The binder covers a largely hydrophobic surface of adenosylhomocysteine nucleosidase from an Oscillospiraceae bacterium, where a β-strand lies between helices. It is a 66-residue minibinder that lays its third strand alongside the target's strand and rests its own helix against the target's C-terminal helix. All structures and changes in binding described here come from computation, not experiment.

Target sequence: MGIAGGIAKDLHTLDVVIGGEVFYHDYTPDTLLKKYYPFQNRYTCDKKLQGIASSVCRSTPEVAHFRIGNIASGDCFVEAKDTKDHIREDLDGVCCEMEGAAIGHTCYLNKVPFLIVRCISDLADEDAPMAYDEFEKKASILSNHVVEGILKAI

Starting binder: MERRRFRLRLFAVSEDELRLIAQRENPPPPVISVSIPNSPESRRRYLEELQRLLERSGIEVEAELV

Predicted structure:
């Protein structure tokens, strides 16, 4: 399961993040990405798709909470408070997963519009962690509704 | 109301595959990445559920698991 860990304090298990920008948070030094074309480590999800996905989530009862936010990609067992604080406060990231920036990077190089949508898994700081199998089932249902809604709108 | 038809490809994103798609289609189709199961059995079931949902909504799909 491609899962995302919450970084922003308002995000809980099964909340949905619609990607604004996706970015690499664990490239050190950051200058390597900026040294080579396209000279950037952040990639913007298609704005029309962001808007459509927001409207879909608003009208989907199974989605209890969602937001547009920036998605950090890298090592998703980010447990250290300092690292979470850095992503949230310095890089403006709301969740962390492993694939979004690479997808955005590749799509950007090929001029392909993209959108990254993630369901939040119950990672550290949650009071009642959900079993992985239950999360996987529920997240898949939410993902299907989002895809359905997007296809109906485009 | 016009019936919409889509071709859905569930695949791992690669630079070579995207380049081929972008060269062959104008405008290129968007990539939408969502949280889906990892196992082949779960991915197949996910795609079947999605196809059924879309067909109930009047959306014709040609689905492919890559």
């Amino acid at each position: 399961m491609g899962i995302a860990g919450g970084i922003a304090k308002d995000l809980h298990t099964l909340d949905v993040v619609i990607g604004g920008e996706v970015f690499y948070h664990d490239y050190t030094p950051d200058t390597l990405l900026k040294k080579y074309y396209p000279f950037q480590n952040r990639y913007t999800c298609d704005k029309k798709l962001q808007g459509i996905a927001s409207s879909v989530c608003r009208s989907t009862p199974e989605v209890a909470h969602f937001r547009i936010g920036n998605i950090a990609s890298g090592d998703c067992f980010v447990e250290a408070k300092d690292t979470k604080d850095h992503i949230r406060e310095d890089l403006d990231g709301v969740c962390c997963e492993m694939e979004g920036a690479a997808i955005g990077h590749t799509c950007y190089l090929n001029k392909v519009p993209f959108l990254i949508v993630r369901c939040i898994s119950d990672l550290a700081d949650e009071d009642a962690p959900m079993a992985y199998d239950e999360f996987e089932k529920k997240a898949s249902i939410l993902s299907n509704h989002v895809v359905e809604g997007i296809l109906k709108a485009i | 109301m016009e019936r919409r038809r889509f071709r859905l490809r569930l695949f791992a994103v690669s630079e070579d595959e995207l380049r081929l798609i972008a060269q062959r289609e104008n405008p290129p189709p968007p990539v939408i990445s969502v949280s889906i199961p990892n196992s082949p059995e779960s991915r197949r079931r996910y795609l079947e559920e999605l196809q059924r949902l879309l067909e109930r909504s009047g959306i014709e799909v040609e689905a492919e698991l890559v």

At the outset, binder residues V31 and S33 form backbone hydrogen bonds with target P113, L115 and V117, while binder Y46, L50, L53 and L54 face the target helix between S140 and L151. Every mutation is in the binder, and each mutant is made from and compared with the incumbent, the best design so far.

The first mutation, E15M, replaces a loop glutamate that rests against target T106. The binder is predicted to bind about as well as before. Methionine reaches target A102 and I103 as well as T106, but binder L8 loses contact with target L151, so the gain may simply be offset. The starting design remains the incumbent.

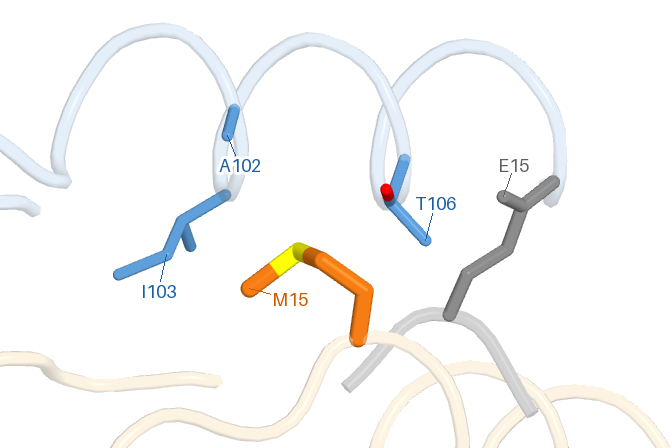
E15M beside target A102, I103 and T106, with the old binder laid onto the new pose, the old side chain gray, the new one orange and target residues blue. These views use one predicted model apiece and draw its polar contacts as dashes; the text counts only contacts that most of the models share.

V31I enlarges a third-strand valine that touches target C107 and pairs through its backbone with P113 and L115. In the prediction, this form performs on a par with the incumbent. Isoleucine makes the same contacts, suggesting that either β-branched side chain serves. Valine stays.

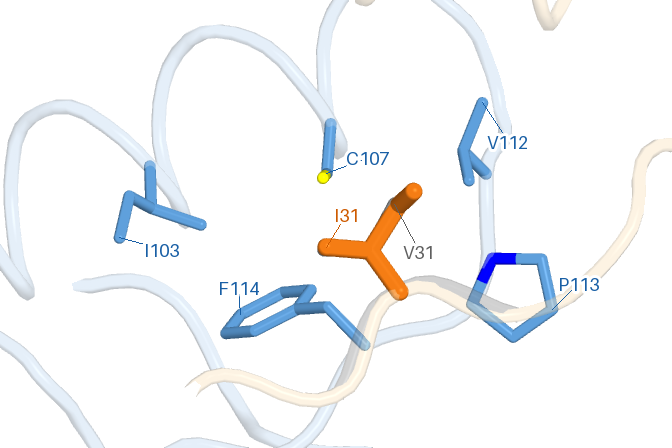
V31I with target I103, C107, V112, P113 and F114.

I36H alters a residue of the same strand that only grazes target M1 and G2. Predicted binding stays put. Histidine is similarly peripheral, brushing target G2 and E99, so little seems to depend on this side chain here. The mutation is dropped.

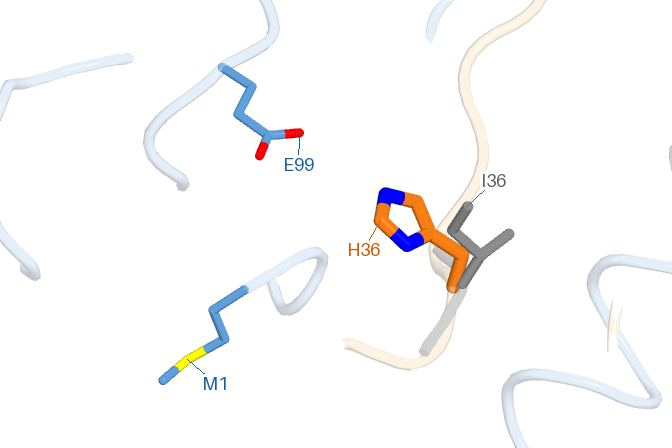
I36H near target M1 and E99.

S35D/L50Y changes two sites. In the third strand, S35 hydrogen bonds with target G2, C119 and S143, and in the helix, L50 lies against target N144 and V147. What the pair does is sharply reduce predicted binding. The mutant cannot be placed reliably on the target and is discarded. A buried charge at 35 or an oversized ring at 50 could be responsible, but the two cannot be separated.

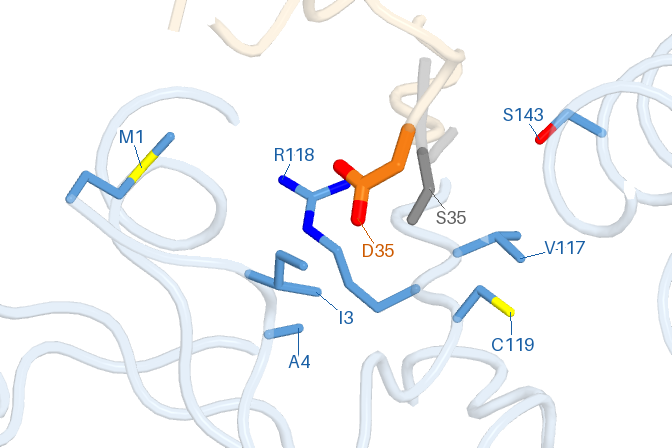
S35D, from S35D/L50Y, with target M1, V117, R118, C119 and S143.

L53F puts a ring in place of a helix leucine that contacts target N144 and E148. The binder ends up with much the same predicted binding. Phenylalanine adds target H145, while binder L8, V34 and S35 each give up some packing. This polar stretch appears to accept a ring without rewarding it, and the incumbent stands.

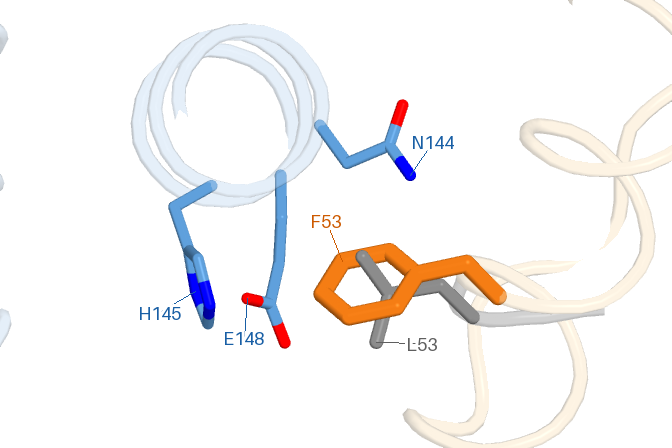
L53F against target N144, H145 and E148.

L8I/S14T affects the first strand, where L8 touches target L151 and S14 has no lasting target contact. The mutant is expected to perform about as well as the incumbent. I8 only skims target L151, and T14 skims T106. Both positions appear marginal, and neither mutation is kept.

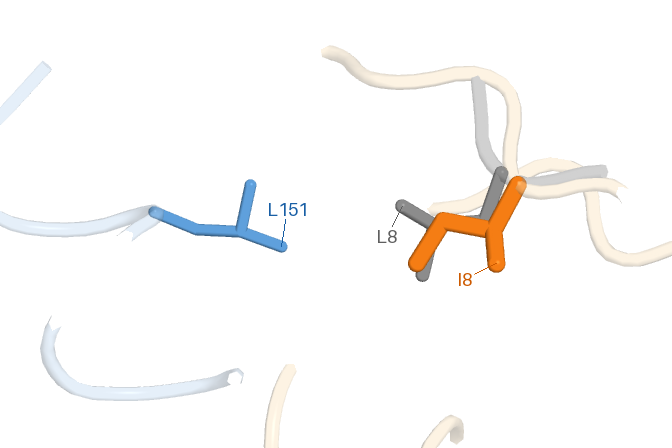
L8I, from L8I/S14T, beside target L151.

S35T adds a methyl group to the serine that bonds with target G2, C119 and S143. Predicted binding goes up by a large margin. T35 trades those bonds for backbone pairing with target V117 and contact with R118. Binder R19 gains salt bridges to target E97 and E99, while binder L8, V13 and E15 lose contacts. Threonine's β-branch favors an extended backbone, which may improve the strand pairing and let the binder settle differently. This mutant becomes the incumbent.

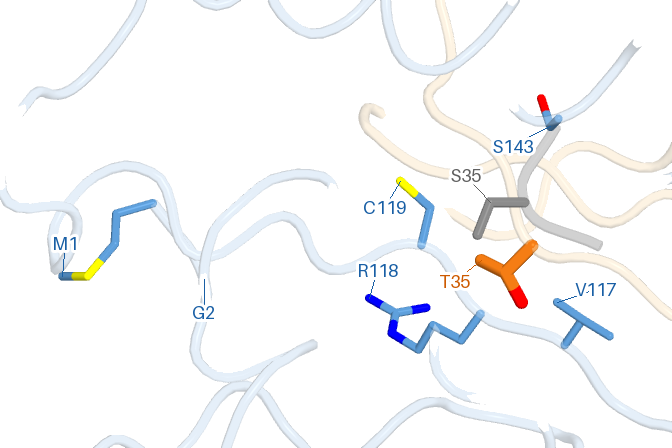
S35T with target M1, G2, V117, R118, C119 and S143.

P37I/S57R replaces a loop proline nestled against target F135, E136 and A139, along with a helix serine touching target K152. Together they greatly weaken predicted binding. No dependable bound arrangement emerges, and both are discarded. Losing the proline's rigidity or setting arginine beside a lysine might each do harm, though this mutant cannot tell them apart.

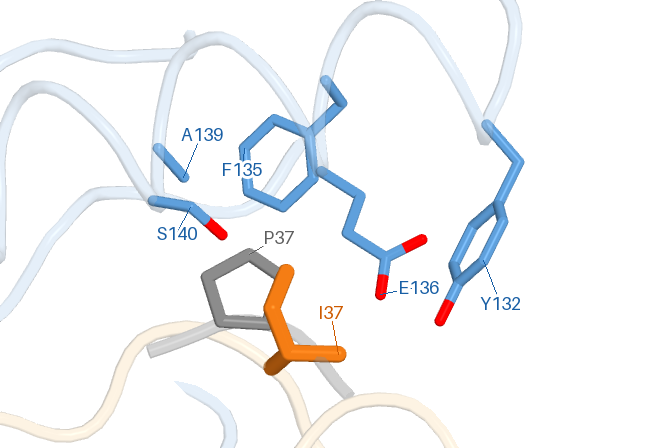
P37I, from P37I/S57R, with target Y132, F135, E136, A139 and S140.

D16Y changes a loop aspartate that has only a glancing contact with target Y132. The binder ends up binding worse in the prediction. Tyrosine lies against target M1, and binder S33 gains hydrogen bonds with target R118. These added contacts do not explain the decline, and aspartate is retained.

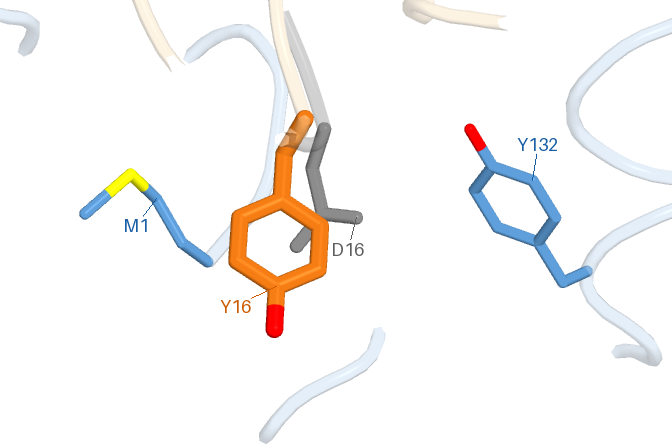
D16Y near target M1 and Y132.

L54I moves the branch point of a helix leucine that sits against target E148 and L151. This form is predicted to perform far worse than the incumbent. Isoleucine holds no stable contact with the target, and binder R19 loses its salt bridge to target E97. Leucine's shape probably matters here, and isoleucine is also less suited to a helix. Leucine stays.

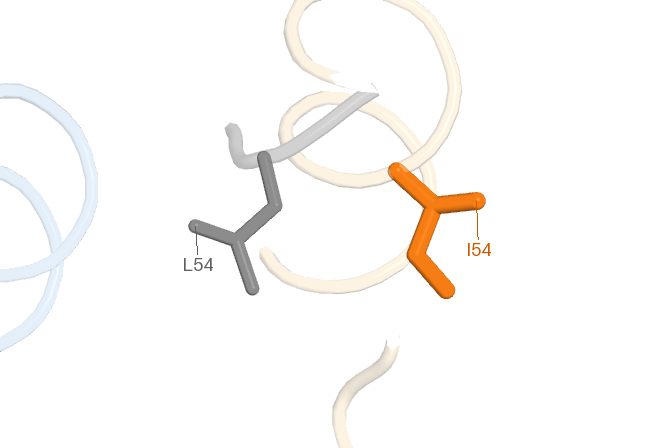
L54I, with the old binder laid onto the new pose and no target residue close enough to draw.

P37F returns to the proline beside target F135, E136 and A139, this time alone. Predicted binding falls steeply. The mutant has no credible placement on the target and is rejected. Since the isoleucine-bearing double mutant fared similarly, the site likely needs proline's compact ring or its constraint on the backbone.

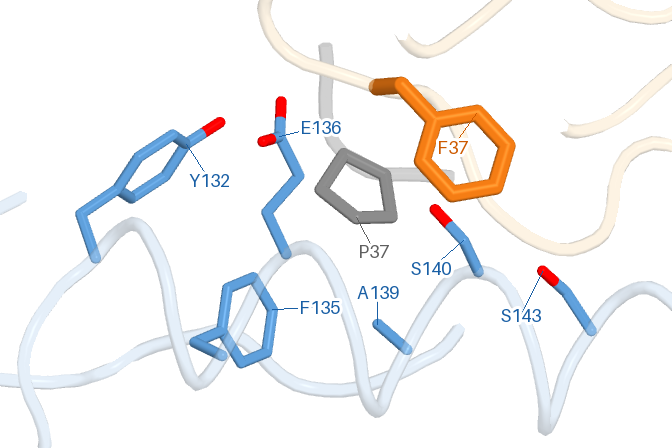
P37F laid onto the earlier design's pose, with target Y132, F135, E136, A139, S140 and S143.

R19T/L54F shortens the second-strand arginine that forms salt bridges with target E97 and E99 and touches I103, and enlarges the leucine against target E148 and L151. The effect is a large loss of predicted binding. T19 scarcely reaches target E99 and I103. F54 keeps leucine's partners and adds target V147, which binder L50 no longer touches. Lost charge pairing or crowding along the helix could account for this, and neither mutation is kept.

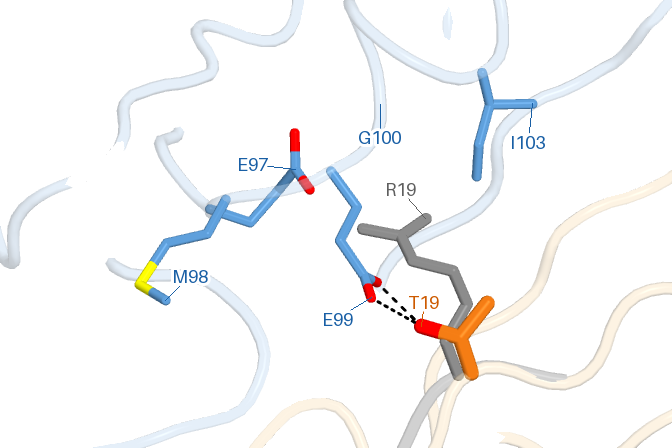
R19T, from R19T/L54F, with target E97, M98, E99, G100 and I103.

E17T/Y46F replaces a second-strand glutamate paired with target R118 and a helix tyrosine lying on target S140, S143 and N144. The binder ends up with better predicted binding. T17 touches target G2 and hydrogen bonds to its backbone, while F46 stays against S143 and N144 and makes a backbone hydrogen bond to the latter. Binder S42 switches its hydrogen bond from target E136 to S140, and binder R19 loses its bridge to target E97. A better strand former at 17 or a less polar ring at 46 may help, but neither can be credited alone. Both pass into the new incumbent.

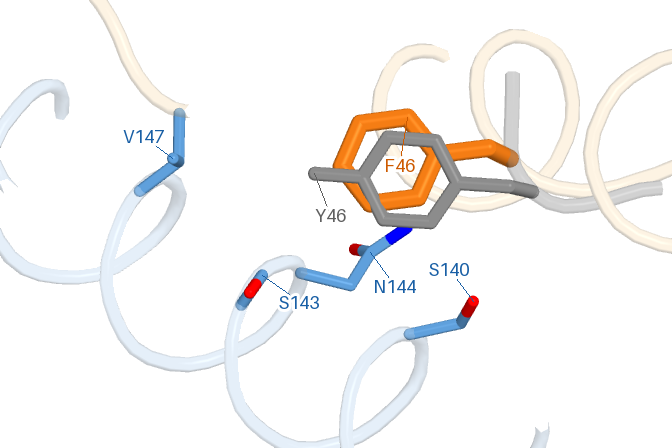
Y46F, from E17T/Y46F, with target S140, S143, N144 and V147.

P29V changes a loop proline that rests on target V112 and P113, just before the third strand. The mutant is expected to perform far worse than the incumbent. Valine keeps only a faint contact with target V112, which binder V31 also loses. The proline probably holds the loop in shape as it meets the target, and it is retained.

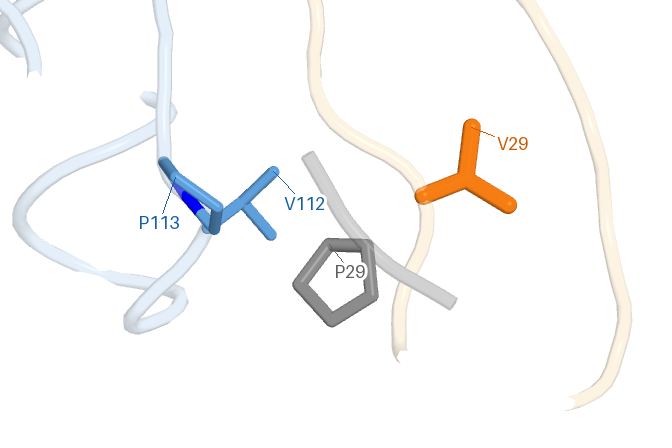
P29V beside target V112 and P113.

A22F enlarges a second-strand alanine that touches target L151. Predicted binding drops sharply. The ring reaches target V147 as well as L151, but binder L20 loses V147 and binder L50 loses target E148. The extra bulk seems to displace its neighbors in an already filled space, so alanine stays.

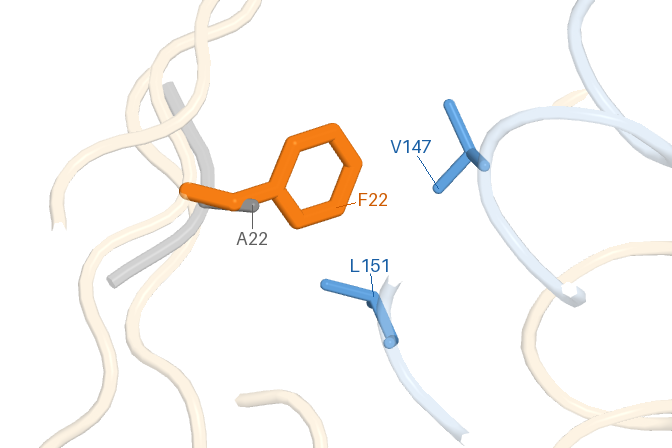
A22F against target V147 and L151.

P30I replaces the proline at the start of the third strand, which contacts target L49, P113 and I154. This mutation boosts predicted binding. Isoleucine keeps L49 and I154, though not P113. Farther along, binder I32 gains contact with target L115, and binder V34 and T35 engage target V117 through packing and backbone pairing, respectively. A β-branched residue likely lets the strand lie more evenly against its partner. The mutant becomes the incumbent.

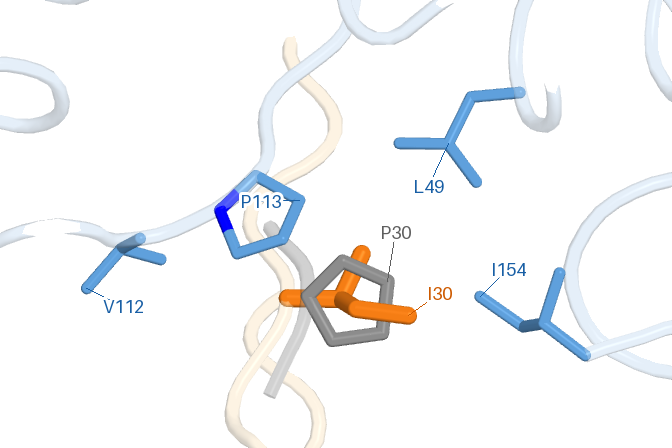
P30I with target L49, V112, P113 and I154.

The best design overall carries E17T/P30I/S35T/Y46F. It is predicted to bind far better than the starting binder, and its interface is modelled with confidence.

Final binder: MERRRFRLRLFAVSEDTLRLIAQRENPPPIVISVTIPNSPESRRRFLEELQRLLERSGIEVEAELV

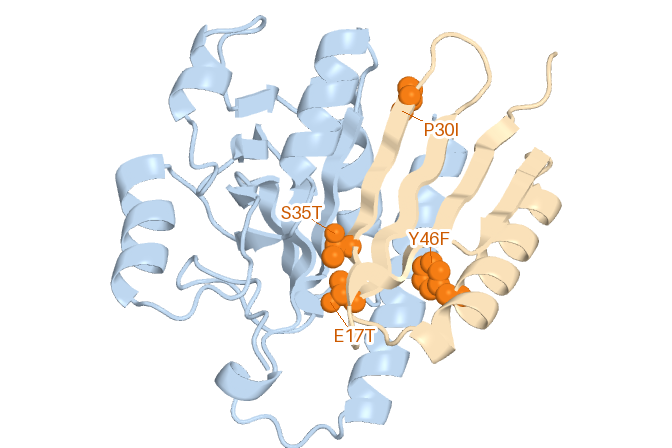
The final complex, with the target pale blue, the binder pale orange and side chains that differ from the start as orange spheres.

The predictions favor a binder that extends the target's sheet, with the backbone of binder residues 31, 33 and 35 pairing along target P113 to C119. This strand does best with β-branched side chains: isoleucine at 30, valine or isoleucine at 31 and threonine at 35. Binder I32 and V34 add hydrophobic cover over target L49, L115, V117, V147 and I150. Proline is favored in the flanking loops, at 29 and 37.

Along the target's C-terminal helix, the predictions favor an aromatic ring at binder 46, leucines at 50 and 54 and a small residue at 22. Toward the acidic target residues E97 and E99 they favor keeping R19, whose bridge to E97 is present in the final model, though this position and threonine at 17 were tested only in double mutants. The changes to avoid are bulk at 22, isoleucine at 54, tyrosine at 16, loss of proline 29 or 37, and aspartate at 35 combined with tyrosine at 50. Extra contacts at the rim, as at 15 and 53, bring no clear predicted gain.